Minibinder variants against a FAS1 domain-containing protein

The target was a FAS1 domain-containing protein from an unclassified Brevundimonas.

Target sequence: MTRAPILLAVLCALAACEREAAPSQPSAPPVAQPQPTSTVWGGMTARPDLTTFTDSAAAAGAEPLLRSGGPWTVFAPTNDAFAKLPVEQREPLLKPENRDALRALITYHIIPGRLTTADLAARATAAGGVFDLTTVEGGALKVAFRDGRLTIMDGSGAIATIAEPDEASANGVFHTLGTALQKNSPSG

Starting minibinder: QSFYEKLFEAVQKLIQSGDLTEKEKEVVYQVVRFLIKKNPDYEIFFEEEFKKRKLPKEFLEGHPNPDEETIKQIIEELRELFKEKKQ

Modelled complex:
Amino acid sequence: MTRAPILLAVLCALAACEREAAPSQPSAPPVAQPQPTSTVWGGMTARPDLTTFTDSAAAAGAEPLLRSGGPWTVFAPTNDAFAKLPVEQREPLLKPENRDALRALITYHIIPGRLTTADLAARATAAGGVFDLTTVEGGALKVAFRDGRLTIMDGSGAIATIAEPDEASANGVFHTLGTALQKNSPSG
Amino acid sequence: QSFYEKLFEAVQKLIQSGDLTEKEKEVVYQVVRFLIKKNPDYEIFFEEEFKKRKLPKEFLEGHPNPDEETIKQIIEELRELFKEKKQ
């Protein structure tokens, strides 16, 4: 192939990206990062900032679901997110007699399907800015996308935003939240 | 947070209760403007709800945001209007 000006132009464009666009680091490929070989359960339990959520999910009997089912999208509230809940809501969930309520809370954070932030934004845009997700618990979350910003509203009317998005796993994806989601307003 | 979430829920129930009188619309607009001032992320969600109910979103403009004392009065009005709608 002695005359490949089109192929050479393509290679020059790639080489130009390596030489011309390189000033804004980091154009280097990622260092050998672990591929997602674990489930969403494995990925979340490896995170020390998610221990309240994962311990609660295990206590509620949701671990088998997250370990072997899917694909799942999990909105995983951080430990700080749980700490924002009023103590009168948070502490009763730790009691064994409230396991069904804890399971409802946990499964309200789980969505069937693999939904990255790009997928959520695309669905919201296609729906005119806001669309509903149905959780495994059965309640809905509203997802909005405007001006490059994803926002989640739960059934209680609380607003949550994604802190660390798109944590990929073999059977799904999880996003961390700065707010624990609730299907209904607390009593009152 | 609990206060704002309860207020959101009350105004949503009023919006969803059916046809709104002009007084009920004014209460809705003041509460929605108060919530949006407290958290602008509410705006897109109320815009969707107003579109579903065919309420003009232009009514959110031109009114001063209520202060906390005014909101207490509006909460009492919401409770009365909600009772009337459910009765």

All structures and changes in binding described here were predicted, and none was measured.

1. The starting binder served as the template, the best design so far, and was given two mutations in helix 1: phenylalanine 8 to histidine and glutamate 9 to arginine. Predicted affinity was essentially unchanged, and the template was kept. His8 lay against the target's Met153 and Gly157, as Phe8 had. Arg9 traded a hydrogen bond to target Ser185 for one to the Gly155 backbone and also touched Ser156, apparently an even exchange.

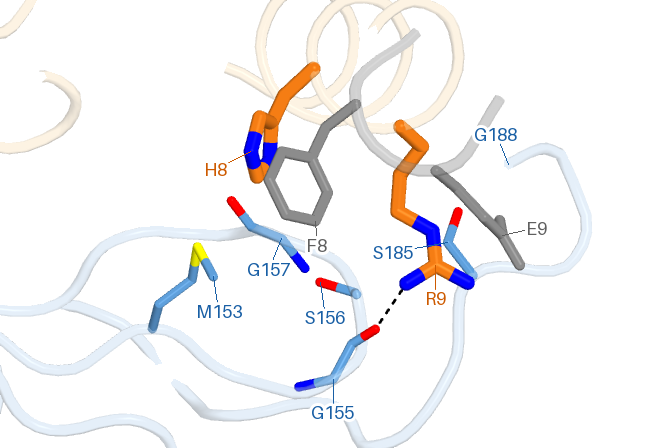
Phenylalanine 8 to histidine and glutamate 9 to arginine near target Met153, Gly155, Ser156, Gly157 and Ser185, with old side chains gray, new ones orange and target residues blue. In every panel, a dashed line is a polar contact in that particular model; the discussion ignores those that don't recur across predictions.

2. Mutating phenylalanine 8 to isoleucine, tyrosine 42 to phenylalanine and phenylalanine 45 to glutamate gave a large predicted loss. No reliable complex could be modelled. In the template, Phe8 and Tyr42 both touched target Met153, while Phe45 in helix 3 covered the target's Val130, Lys142, Ala144, Thr151, Met153 and Ile159. Burying a carboxylate on that mostly nonpolar surface seemed the likeliest problem, although the mutations were not separated.

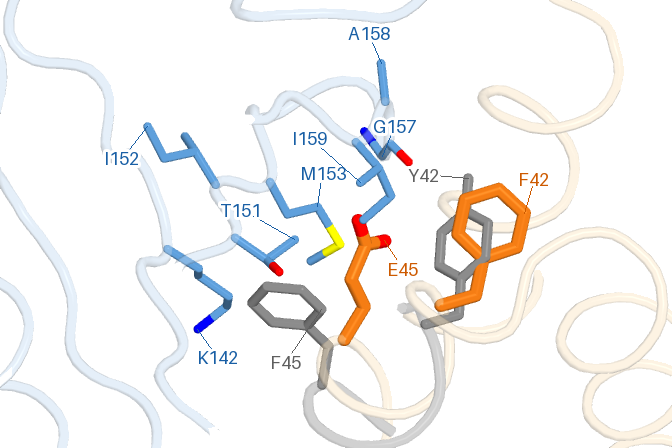
Phenylalanine 45 to glutamate and tyrosine 42 to phenylalanine, overlaid on the template's pose near target Lys142, Thr151, Met153 and Ile159.

3. Phenylalanine 45 to tryptophan, with aspartate 67 to serine, made a far poorer predicted binder. Its placement on the target was uncertain. Asp67 sat in a binder loop with no lasting target contact, so suspicion fell on position 45. Tryptophan kept the aromatic character, but its larger ring may not have fitted the space that phenylalanine filled.

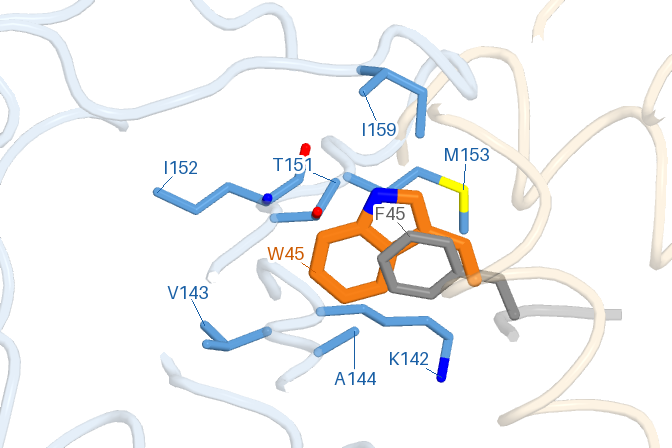
Phenylalanine 45 to tryptophan, overlaid on the template's pose near target Lys142, Ala144, Thr151, Met153 and Ile159.

4. With isoleucine 44 to glutamine and glutamate 47 to glutamine, both in helix 3, predicted affinity fell sharply. The model found no dependable binding mode. Ile44 had rested on the target's Gly129, Val130, Ala144 and Arg146, and Glu47 had formed a salt bridge with that same arginine. The variant made a hydrophobic contact polar and removed a charge pair, and either could have been costly.

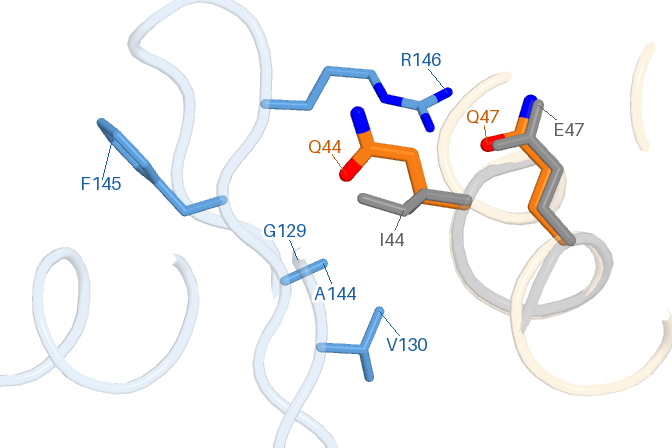
Isoleucine 44 to glutamine and glutamate 47 to glutamine, overlaid on the template's pose near target Gly129, Val130, Ala144 and Arg146.

5. Glutamate 5 to glutamine, glutamate 9 to phenylalanine and lysine 52 to methionine had a neutral predicted effect, so the template stood. In helix 1, Gln5 kept the contact with target Ala158, and Phe9 leaned on target Ser185 in place of a hydrogen bond. In helix 3, Met52 removed a positive charge from beside target Lys142 but made no stable contact. Any relief of repulsion did not show in the combined result.

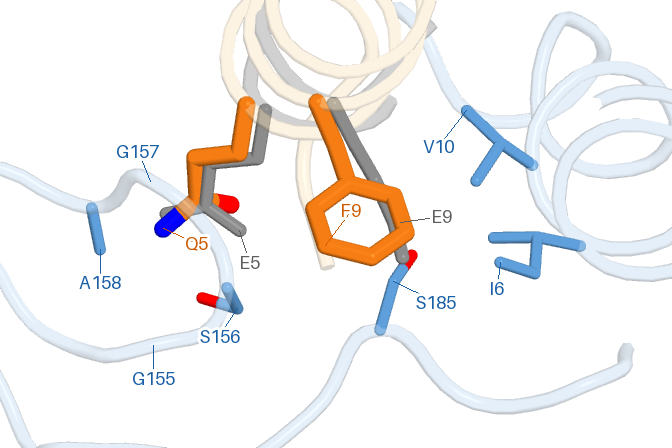
Glutamate 5 to glutamine and glutamate 9 to phenylalanine near target Ser156, Ala158 and Ser185, with the old binder overlaid on the new pose.

6. Predicted affinity held level after glutamate 5 to phenylalanine and tyrosine 42 to leucine, which were not retained. Phe5 still touched target Ala158, and its backbone hydrogen-bonded to Ser185. Leu42 kept the contact with target Ile159 but lost both Met153 and the hydrogen bond to the Gly157 backbone. Elsewhere, binder Phe8 reached target Ser156 and binder Asp41 left target Thr151. The tyrosine's hydrogen bond appeared dispensable, at least in this combination.

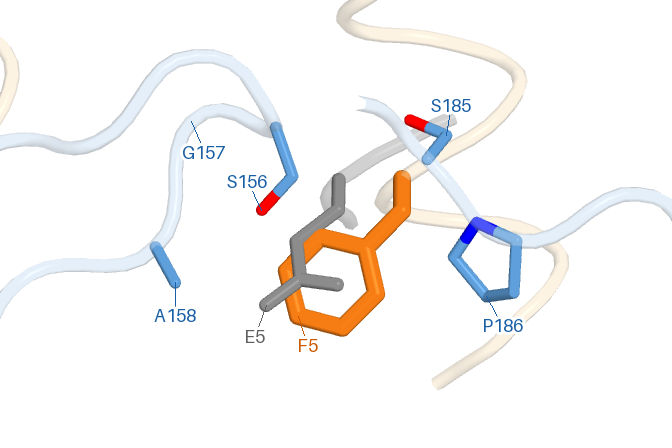
Glutamate 5 to phenylalanine near target Ser156, Gly157, Ala158 and Ser185.

7. The pairing of tyrosine 42 to phenylalanine with isoleucine 44 to phenylalanine was expected to reduce affinity greatly. No trustworthy pose emerged. Phe42 lacked the hydroxyl for bonding to target Gly157, but so had Leu42 in variant 6. The stronger suspect was therefore Phe44, whose ring may have been too bulky for the target surface between Val130 and Arg146.

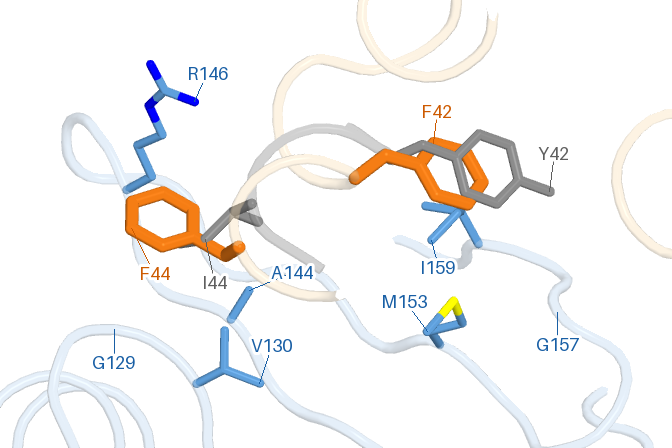
Isoleucine 44 to phenylalanine and tyrosine 42 to phenylalanine near target Val130, Ala144, Arg146, Met153, Gly157 and Ile159.

8. For asparagine 39 to phenylalanine, aspartate 41 to leucine and isoleucine 44 to valine, the predicted effect was strongly negative. The variant could not be placed with confidence. Asn39, in the loop before helix 3, had only grazed target Ile159, whereas Asp41 had paired with target Arg149 and touched Thr151 and Ile159. Leucine could not form that salt bridge, which offered one explanation, though the loop change and the shorter Val44 came with it.

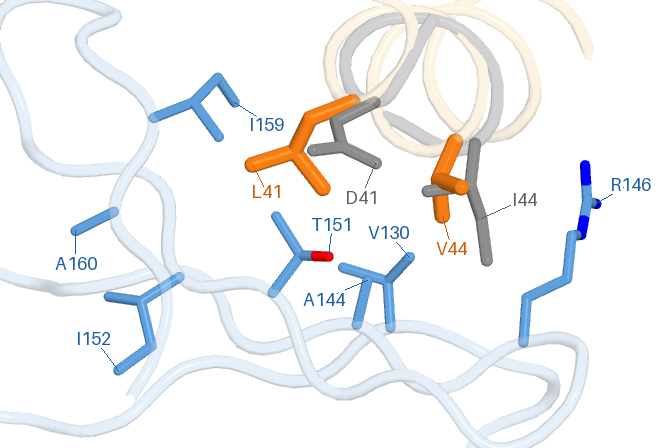
Isoleucine 44 to valine and aspartate 41 to leucine, overlaid on the template's pose near target Val130, Ala144, Arg146, Thr151 and Ile159.

9. Isoleucine 44 to tyrosine and lysine 52 to alanine brought a steep fall in predicted affinity. The modelled complex was too uncertain to assign contacts. Losing the charge of Lys52 had been tolerated in variant 5, which pointed to Tyr44. Like variant 7, this suggested that the patch around target Val130 and Ala144 suited a compact aliphatic side chain better than a ring.

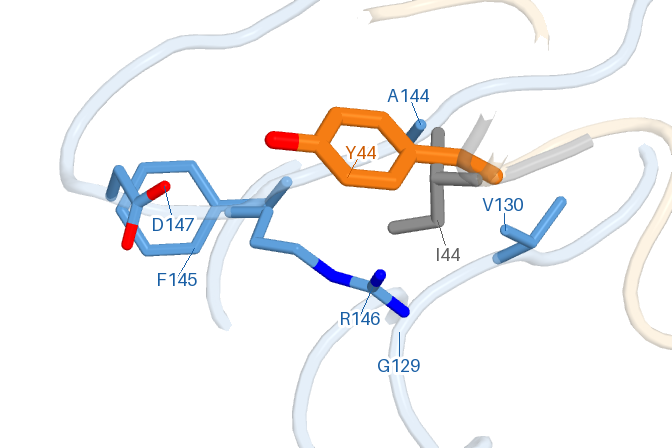
Isoleucine 44 to tyrosine near target Gly129, Val130, Ala144 and Arg146.

10. Phenylalanine 8 to tyrosine, together with glutamate 48 to aspartate, produced a predicted gain, and this variant became the template. Tyr8 kept the contacts with target Met153 and Gly157 and added Ser156, while binder Glu9 gained a hydrogen bond to the target's Ser185 backbone. In helix 3, the shorter Asp48 still touched target Val130. A closer fit of helix 1 against the target's loops may have helped, but neither mutation was tested alone.

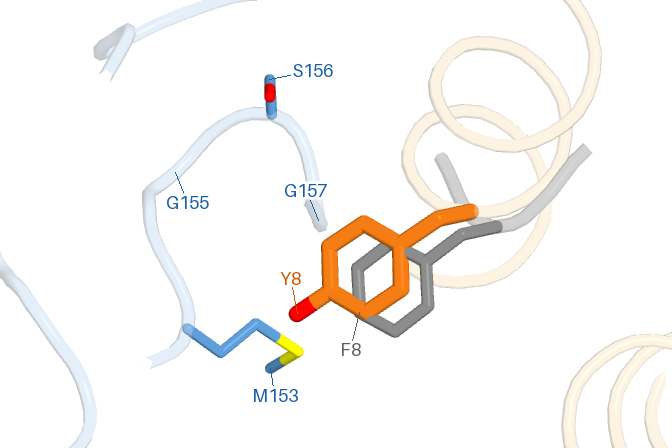
Phenylalanine 8 to tyrosine near target Met153, Gly155, Ser156 and Gly157.

11. Changing asparagine 39 to aspartate and aspartate 48 to isoleucine led to a major predicted loss. No convincing pose was obtained. Isoleucine might have seemed a natural partner for target Val130, and Asn39 had only brushed target Ile159, so the contacts did not explain the result. Asparagines just ahead of a helix often shape the backbone, and a structural role for Asn39 was possible.

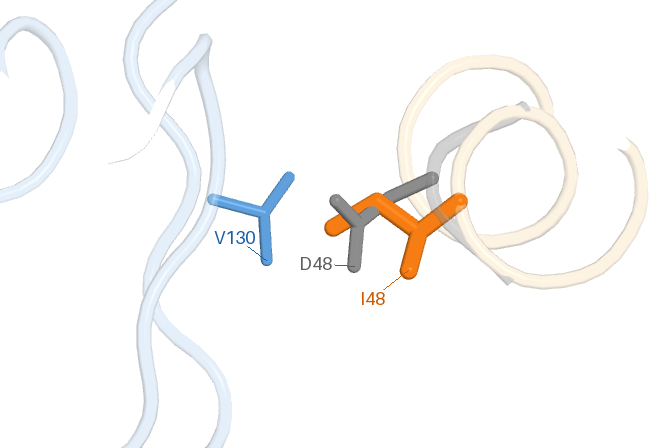
Aspartate 48 to isoleucine beside target Val130.

12. Glutamate 5 to glycine and valine 32 to alanine gave a better predicted binder, which was adopted as the template. Glu5 had touched target Ala158 and made a backbone hydrogen bond to Ser185, whereas Gly5 only skimmed Ser156, Gly157 and Ala158. Position 32, in helix 2, had no regular target contact before or after. Binder Tyr8 also lost its packing against target Ser156, and Tyr42 its packing against Gly157. These sparser contacts did not account for the gain.

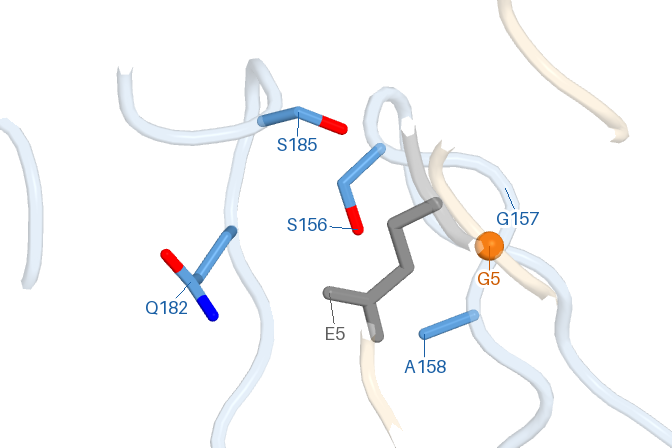
Glutamate 5 to glycine near target Ser156, Gly157, Ala158 and Ser185.

13. Predicted affinity fell with glutamate 9 to aspartate, glutamate 43 to tyrosine and aspartate 48 to glutamate. Asp9 kept one hydrogen bond to target Ser185 but lost the bond to its backbone and the contact with Ser156, perhaps through shorter reach. In helix 3, Tyr43 lay against target Arg146, which Glu43 had scarcely reached, and Glu48 still met Val130. The added aromatic contact was not enough to improve the combination.

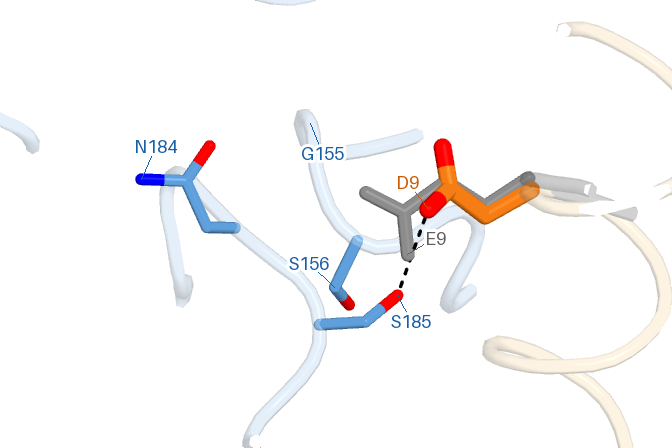
Glutamate 9 to aspartate near target Gly155, Ser156, Asn184 and Ser185.

14. Two charge reversals, glutamate 9 to arginine and lysine 52 to glutamate, were expected to reduce affinity. Arg9 touched target Ser156 and Gly157 but lost the hydrogen bonds to Ser185. Glu52 formed no lasting pair with target Lys142. Along helix 3, Glu43 replaced Glu47 as the partner of target Arg146, and Asp48 lost target Val130. Since Arg9 had been tolerated in variant 1, this rearrangement may have contributed to the loss.

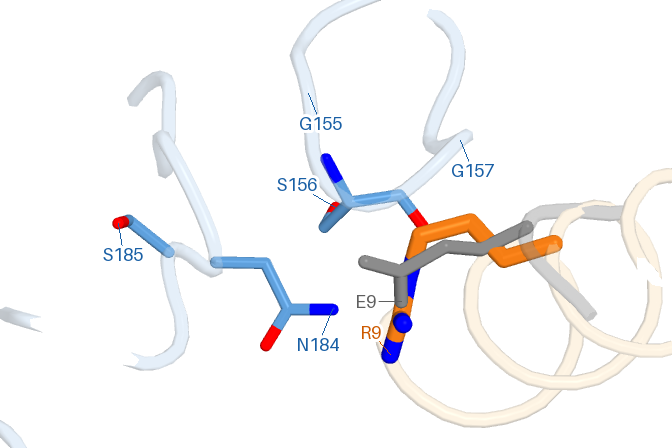
Glutamate 9 to arginine near target Gly155, Ser156, Gly157 and Ser185.

15. The predicted effect of lysine 6 to glutamine, glutamate 9 to asparagine and lysine 54 to glycine was positive, and all three entered the template. Asn9 gave up target Ser185 and hydrogen-bonded to the backbone of Gly155 and Ser156. In the same helix, Gln6 only just reached target Ser156, where Lys6 had rested on Ser185, and Tyr8 lost target Gly157. Loop position 54 remained without a stable contact. An amide can both donate and accept hydrogen bonds, so Asn9 plausibly suited the exposed loop backbone, though its share of the gain was not isolated.

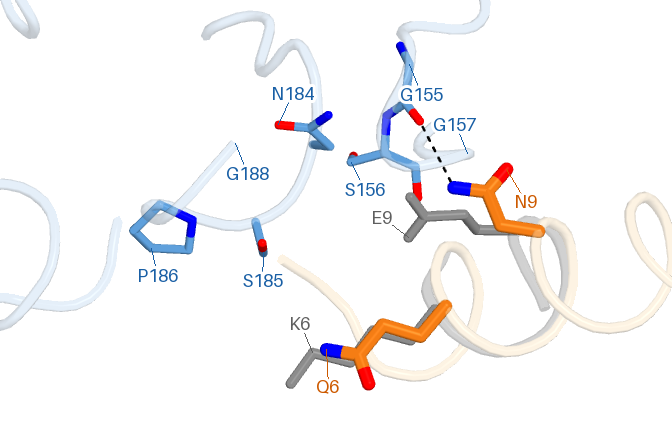
Glutamate 9 to asparagine and lysine 6 to glutamine near target Gly155, Ser156, Gly157 and Ser185.

16. Isoleucine 15 to leucine in helix 1 and isoleucine 75 to tyrosine in helix 4 left predicted affinity about where it was. Neither position engaged the target consistently before or after, which fitted the neutral result. The template was unchanged.

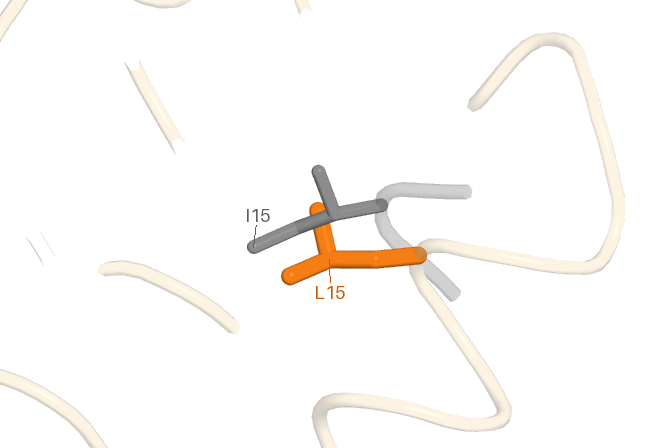
Isoleucine 15 to leucine, with no target residue close enough to be drawn.

17. Aspartate 41 to tryptophan and aspartate 48 to isoleucine yielded a poorer predicted binder. Trp41 spread across the target's Ala144, Arg146, Arg149, Leu150, Thr151 and Ile159, but the salt bridge to Arg149 was gone. Ile48 still touched target Val130. The pose shifted, and binder Lys52 was no longer close to target Lys142. The broader packing may not have repaid the lost charge pair, although Ile48, also present in variant 11, could have shared the blame.

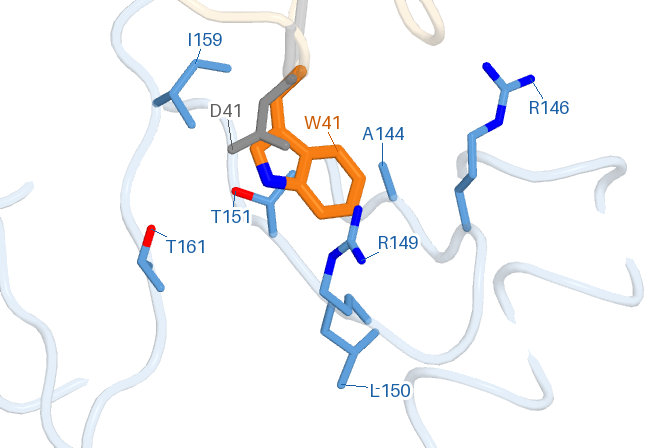
Aspartate 41 to tryptophan near target Ala144, Arg146, Arg149, Thr151 and Ile159.

18. Isoleucine 44 to valine, lysine 85 to arginine and lysine 86 to arginine brought no clear predicted gain or loss, and were not carried forward. Val44 kept target Ala144 and Arg146 but no longer reached Gly129 or Val130. Positions 85 and 86, in helix 4, had no persistent target contact. A smaller branched side chain thus seemed acceptable at 44, suggesting that the loss in variant 8 owed more to position 39 or 41.

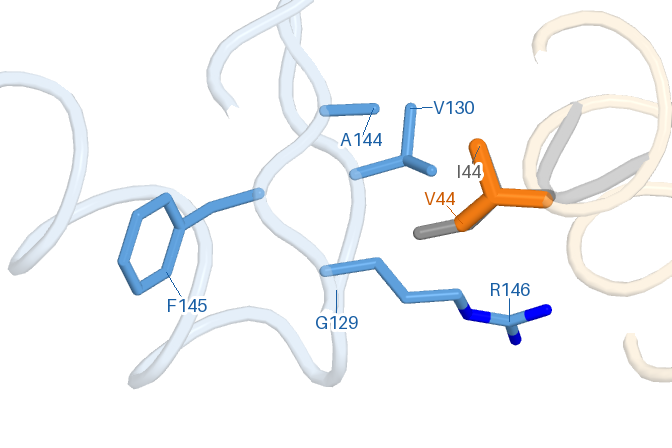
Isoleucine 44 to valine near target Gly129, Val130, Ala144 and Arg146.

The best design was variant 15, a far better predicted binder than the starting sequence, with a confidently modelled interface. It carried Tyr8 and Asp48 from variant 10, Gly5 and Ala32 from variant 12, and its own Gln6, Asn9 and Gly54.

Final sequence: QSFYGQLYNAVQKLIQSGDLTEKEKEVVYQVARFLIKKNPDYEIFFEDEFKKRGLPKEFLEGHPNPDEETIKQIIEELRELFKEKKQ

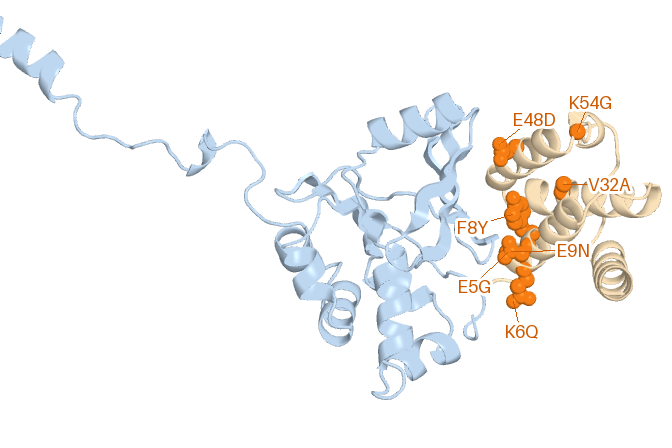
The whole final complex, with the target pale blue, the binder pale orange and side chains that differ from the start shown as orange spheres.

Against this target, the predictions favored a hydrophobic center on binder helix 3, flanked by acidic residues. The center consisted of Phe45 over the target's strands at Val130, Ala144, Met153 and Ile159, with a compact branched residue, isoleucine or valine, at 44. Tyr42 extended it and bonded to the target's Gly157 backbone, though leucine was tolerated in one combination. Asp41 and Glu47 paired with target Arg149 and Arg146, respectively, and Asp48 lay against Val130. Helix 1 accepted more variety, and the favored version had glycine at 5, tyrosine at 8 against target Met153, and asparagine at 9 bonding to the backbone of the target's Gly155–Ser156 loop.

The predictions argued against glutamate or tryptophan at binder position 45, glutamine or an aromatic ring at 44, phenylalanine at 42, isoleucine at 48, replacement of Asn39, and loss of either salt bridge. Variants that removed the like-charge pairing of binder Lys52 with target Lys142 brought no predicted gain. Because every variant combined mutations, these preferences remained inferences from groups of changes.